An arginine on one strand of the target, an antibiotic biosynthesis monooxygenase from a Caldilineaceae bacterium, stood out in a site otherwise rich in alanine, glycine, proline and glutamate. An 82-residue minibinder lay across this site with two helices.

Target sequence: MTHARFVYVHLQPDKIDNAIALFRHTILPATQEQTGFQGARLLVDRTSAQGVIVTLWESEAAMHATEASGYLGEQLAKLGELFSAPPTRAAYELAISV

Starting binder sequence: HRRRLREEKRERMMREWRRFFRETFDDFEDYLEREIRREFKRGGPHGHLEKKEKLKEEEKEEFKENFERYEEIIERFLDLAA

Structure prediction before any mutation:
């Protein structure tokens, strides 16, 4: 069953576009090579400088493999200097998609 | 006292990063426990179950080592940025 990981990020206001560019040009290409990757979204609220990184995985096992291998931490370390505070996270089964 | 306030902010940031990694590890550990229980209900050979439990413990340790490494990298970055 497809699973989604939500990472709630807090960006420095003057770094929002830098974060989008880093996500588009560096993080997404690397993430697309991870086994079981099915898609991603980066959501931003420019007023609050809050964002949400959503990644979709073909299974719960595929999602957790990115955690166990150290891949998730590696990608978050690349974004770390753009954060105003550490992120929070949650994970869900994808019950309905259109 | 500017130094003290900066050190307090840095410590708070590191505490929150440790919380993020701890929560990630806890969810992973819960997943591994569910997988072990599922294989036990399938009635596999008891010797194989013990080996799988040992392999799961090795996966937990590798996970913790990977996250500790990234915690250290983030800590060093916060030190350089200050």
């Amino acid at each position: 069953m497809t699973h989604a990981r939500f990472v709630y990020v807090h960006l420095q206001p003057d770094k929002i576009d830098n974060a989008i560019a880093l996500f588009r040009h560096t993080i997404l290409p690397a993430t697309q090579e991870q086994t079981g990757f099915q898609g991603a979204r980066l959501l931003v609220d420019r007023t609050s400088a809050q964002g949400v990184i959503v990644t979709l995985w073909e299974s719960e096992a595929a999602m957790h493999a990115t955690e166990a291998s150290g891949y998730l931490g590696e990608q978050l370390a690349k974004l770390g200097e753009l954060f105003s505070a550490p992120p929070t996270r949650a994970a869900y089964e994808l019950a309905i998609s259109v | 006292h500017r130094r003290r306030l900066r050190e307090e902010k840095r410590e708070r940031m590191m505490r929150e990063w440790r919380r993020f990694f701890r929560e990630t590890f806890d969810d992973f550990e819960d997943y591994l426990e569910r997988e072990i229980r599922r294989e036990f209900k399938r009635g596999g050979p008891h010797g194989h179950l013990e080996k799988k439990e040992k392999l799961k413990e090795e996966e937990k340790e590798e996970f913790k080592e990977n996250f500790e490494r990234y915690e250290e990298i983030i800590e060093r970055f916060l030190d350089l940025a200050a």

All complexes described here were modeled, and every binding outcome was a prediction drawn from those models, not a measurement. Each design carried one mutation in the binder and was compared with its parent, the best design up to that point.

## Design 1: Y70L

Y70L, in the binder's second helix, left predicted binding about the same. The tyrosine had hydrogen-bonded to the backbone of target G70 and rested against G70, G73 and E74. Leucine kept only the G73 and E74 contacts, suggesting that the hydrogen bond contributed little. The starting design remained the parent.

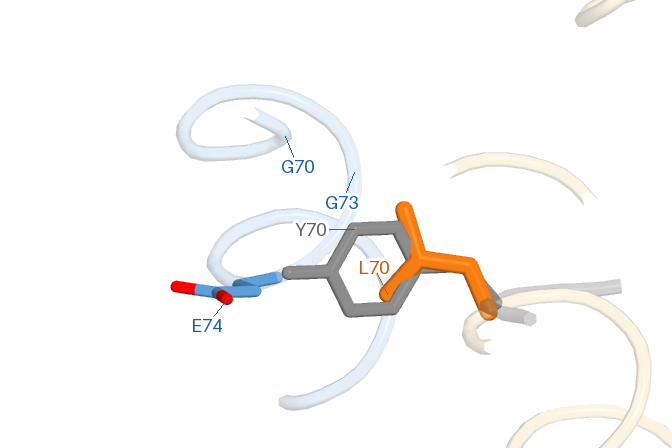
Y70L beside target G70, G73 and E74, with the old side chain in gray, the new one in orange and target residues in blue. These views use one predicted model apiece and draw its polar contacts as dashes; the text counts only contacts that most of the models share.

## Design 2: F67V

With F67V, also in the second helix, the design performed much like its parent in silico. The phenylalanine had only grazed target E67, and valine made no lasting contact with the target. So marginal a contact apparently offered little to lose. The mutation was not kept.

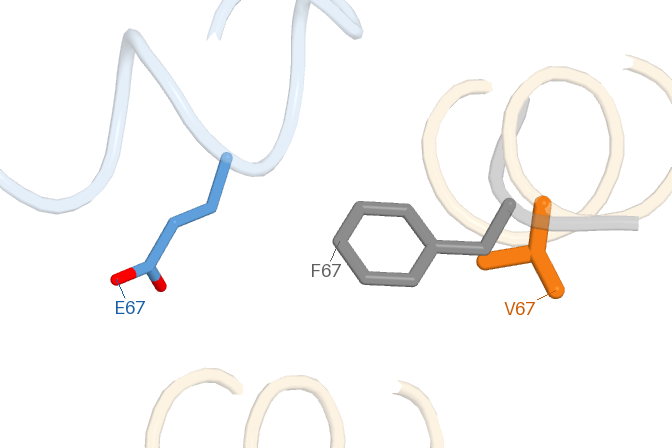
F67V near target E67.

## Design 3: D27H

D27H, in the first helix, produced a predicted loss. The aspartate had formed a salt bridge with the strand arginine, target R89. Histidine could not be placed reliably in the model, but it lacks a negative charge, so the loss of that pairing was a likely cause.

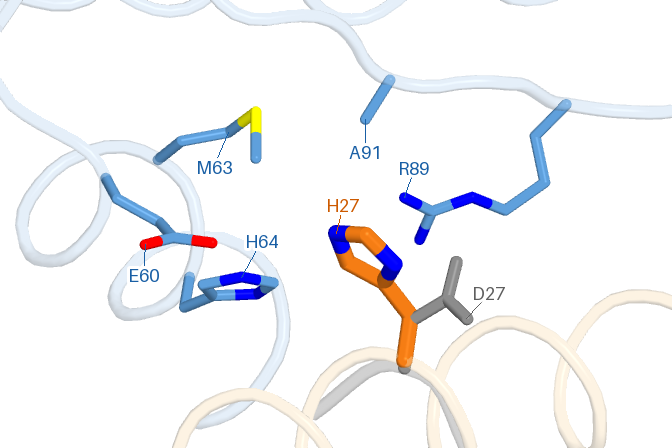
D27H with target R89 and nearby E60, M63, H64 and A91.

## Design 4: E16W

The design carrying E16W underperformed in silico. This first-helix glutamate had leaned on P86 in a target loop. The tryptophan's position was uncertain, leaving no new contacts to interpret; its large double ring may have been hard to accommodate beside the loop.

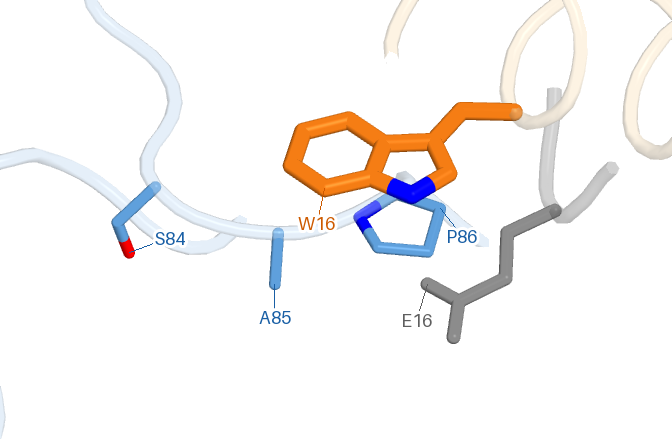
E16W next to target S84, A85 and P86.

## Design 5: F63V

Predicted binding was weaker with F63V. From the second helix, the phenylalanine had covered both E67 and A68 on a target helix, whereas valine reached only A68. The shorter side chain stayed hydrophobic but probably buried too little of this surface.

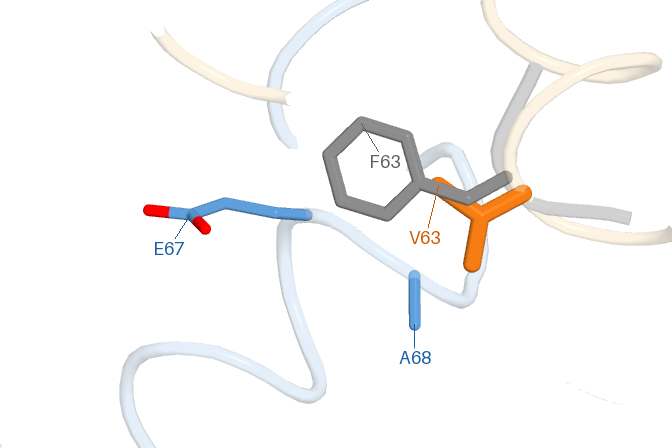
F63V facing target E67 and A68.

## Design 6: R34Y

R34Y led to a predicted loss. The arginine, on the first helix, had made a salt bridge with target E60. The model gave no trustworthy placement for tyrosine, but a neutral ring cannot supply the positive charge that had presumably suited this acidic spot.

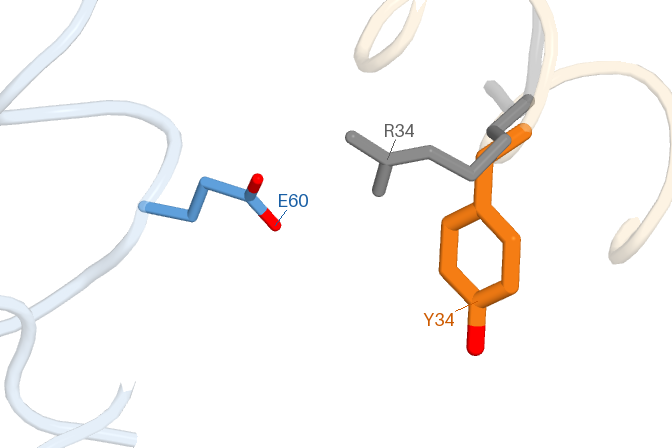
R34Y near target E60.

## Design 7: F20I

F20I made predicted binding far weaker. The first-helix phenylalanine had nestled against target L76, P87, T88 and R89, where helix, loop and strand came together. How isoleucine would sit was unresolved. Because it too is hydrophobic, the result suggested that the size and flat shape of the ring mattered.

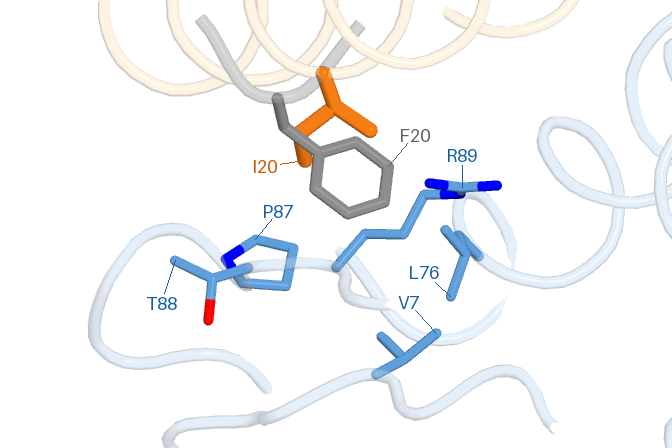
F20I among target V7, L76, P87, T88 and R89.

## Design 8: Y31E

A large predicted loss followed Y31E. The tyrosine had extended from the first helix to lie along target E60, A61 and H64. Glutamate's placement was unclear, but the mutation removed a broad aromatic face and may also have brought a repelling charge close to E60.

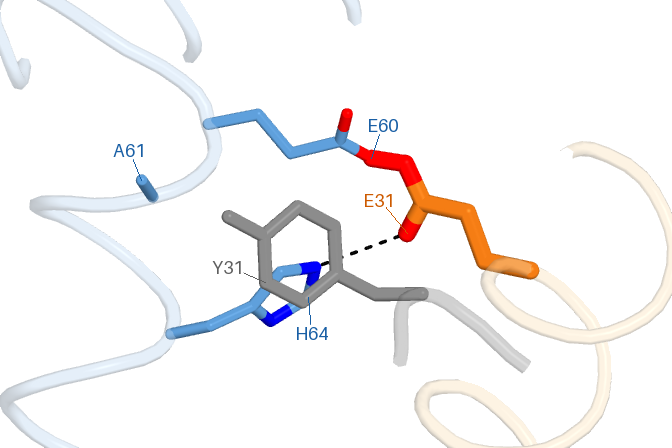
Y31E alongside target E60, A61 and H64.

## Design 9: F77K

The F77K design outperformed its parent in silico. The phenylalanine, late in the second helix, had touched only target E81. Lysine retained that contact and added a hydrogen bond to the backbone of target A77. A flexible, positively charged donor plausibly suited this acidic end of the target helix better than a nonpolar ring. This design became the parent.

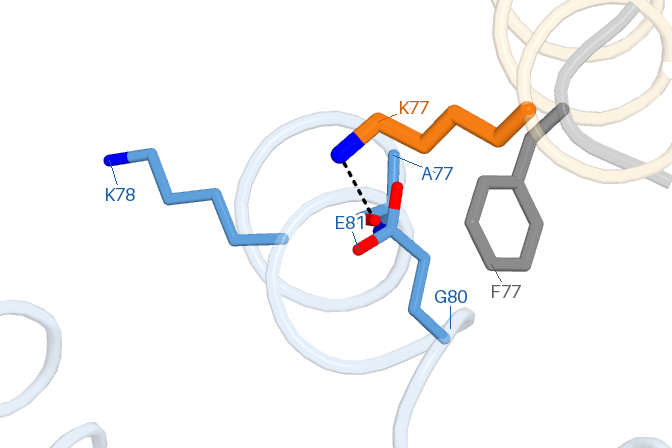
F77K with target A77, K78, G80 and E81.

## Design 10: N66Y

Predicted binding fell sharply with N66Y. The second-helix asparagine had hydrogen-bonded to the backbone of both target A68 and S69. Tyrosine still lay against S69 and G70 but kept only the bond to S69, and binder K77 lost its packing against target E81. A compact amide seemed to fit this exposed backbone better than a bulky ring.

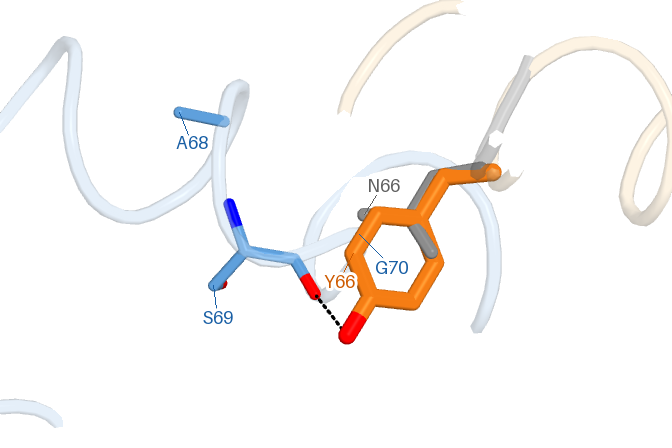
N66Y beside target A68, S69 and G70.

## Design 11: E16G

E16G gave a predicted gain. Glycine only brushed target P86, where glutamate had rested, and neighboring binder W17 also lost contact with that proline. The contacts therefore did not explain the gain. Together with E16W, it hinted that less bulk here let the first helix settle more comfortably by the loop. The new parent carried E16G and F77K.

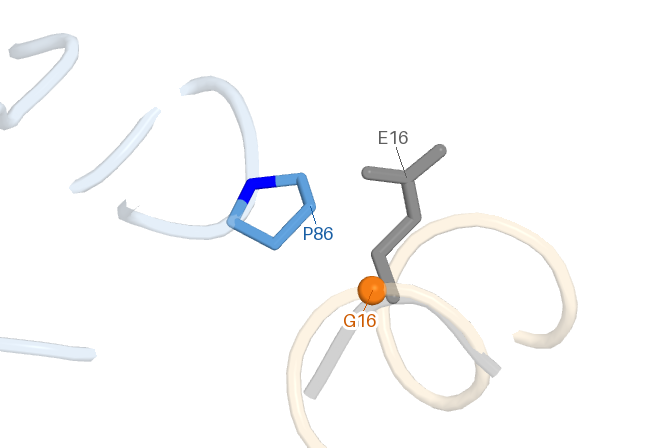
E16G next to target P86.

## Design 12: Y31K

With Y31K, the design underperformed by a wide margin in silico. Lysine touched the same target residues as tyrosine: E60, A61 and H64. Farther away, a salt bridge that binder K77 made with target E81 in the parent disappeared. Since both charges had now fared badly at binder position 31, loss of the tyrosine ring was a likelier explanation than repulsion alone.

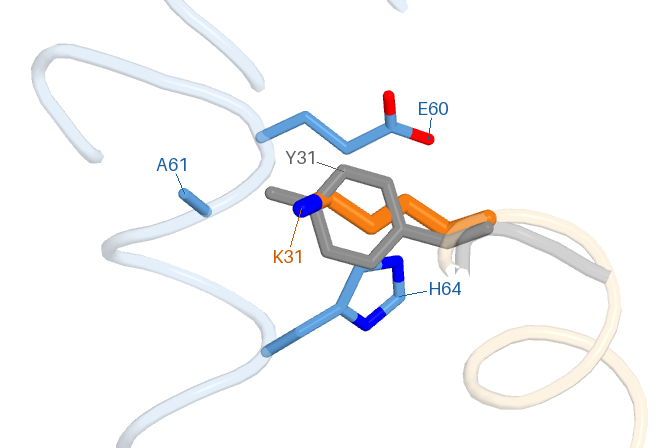
Y31K alongside target E60, A61 and H64.

## Design 13: F20N

F20N caused a large predicted loss. In the parent, the ring pressed against target V7, L76, P87, T88 and R89. Asparagine lost V7 and only skimmed the others, and a new contact between binder W17 and target G80 did not compensate. As with isoleucine, a smaller side chain probably left this largely nonpolar junction underfilled.

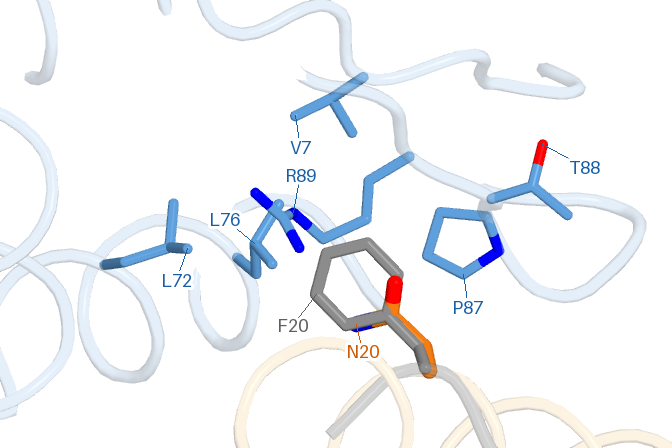
F20N among target V7, L72, L76, P87, T88 and R89.

## Design 14: K77W

K77W weakened predicted binding. Tryptophan lay against target G80 and E81 but gave up lysine's hydrogen bond to the target A77 backbone and its salt bridge with E81. Binder Y70 regained a hydrogen bond to target G70, without offsetting the loss. Lysine had now outperformed two aromatic residues here, pointing to the value of its polar interactions, and it stayed.

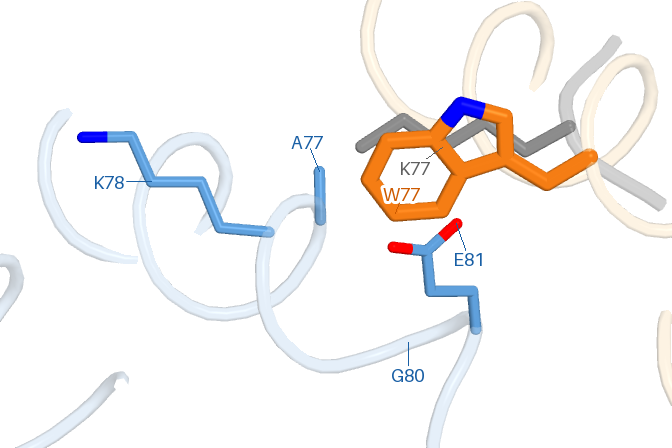
K77W with target A77, K78, G80 and E81.

## Design 15: F28K

Predicted binding was much weaker with F28K. The first-helix phenylalanine had spanned target H64 and A68. Lysine kept H64 and hydrogen-bonded to its backbone, but no longer reached A68. Elsewhere, binder Y70 bonded to the target G70 backbone, while binder K77 lost its packing on target E81. The added hydrogen bonds appeared to be a poor trade for the ring's nonpolar coverage.

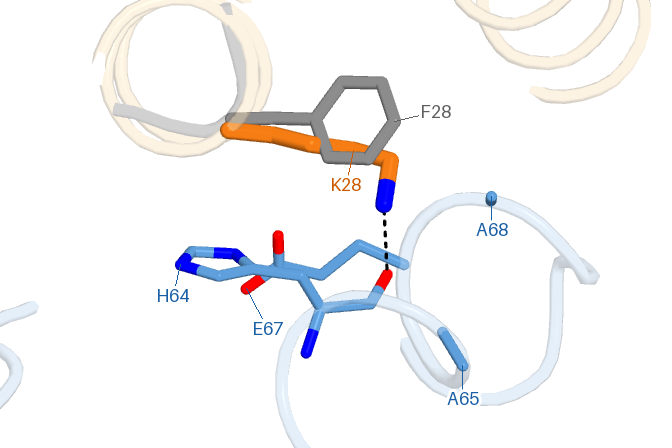
F28K facing target H64, A65, E67 and A68.

## Design 16: Y70F

Y70F strengthened predicted binding. In this parent, the tyrosine touched target G70, G73 and E74 without a hydrogen bond. Phenylalanine instead lay on target G73 and A77, and binder N66 picked up packing against target S69. Removing the hydroxyl may have let the ring settle on the flat glycine and alanine surface. Leucine had brought no gain in an earlier parent, so the ring itself probably helped. The mutation was kept.

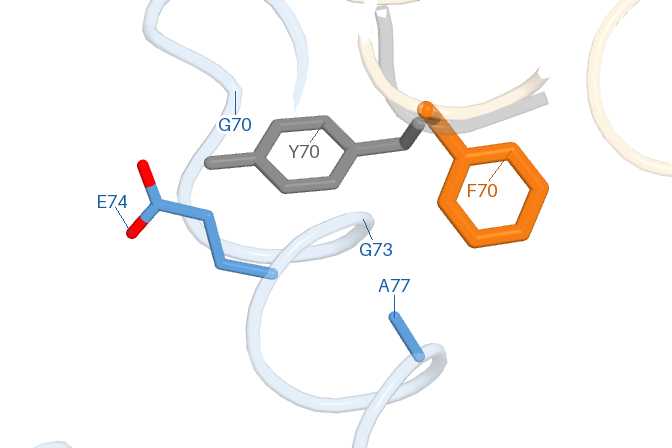
Y70F beside target G70, G73, E74 and A77.

## What the target favored

The best design combined E16G, Y70F and F77K. It far outperformed the starting binder in silico, and its interface was modeled with confidence.

Final binder sequence: HRRRLREEKRERMMRGWRRFFRETFDDFEDYLEREIRREFKRGGPHGHLEKKEKLKEEEKEEFKENFERFEEIIERKLDLAA

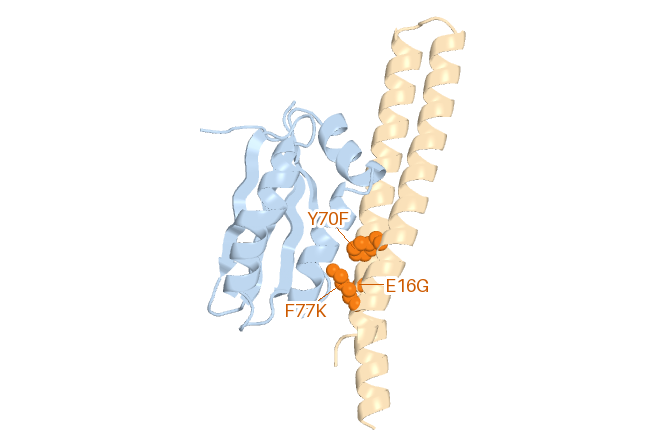
The final complex, with the target in pale blue, the binder in pale orange and the side chains that differ from the start as orange spheres.

The predictions favored a core of aromatic binder residues. F20 filled the junction around target L76, P87 and R89, while F28, Y31 and F63 covered the helix from target E60 to A68. Binder F70 suited the small target residues G73 and A77. Binder M13, W17 and T24 also made contacts but were never varied.

Around this core, the models preferred matched polar groups: an acid at binder position 27 for target R89, positive side chains at 34 and 77 for target E60 and E81, and a compact amide at 66 for the backbone of target A68 and S69. Glycine did best among the residues tried at binder position 16, and position 67 tolerated a smaller side chain.

The predictions argued against shrinking the rings at binder positions 20 and 63, replacing those at 28 and 31 with charged residues, removing the salt-bridging charges, or putting bulky aromatics at 16, 66 or 77.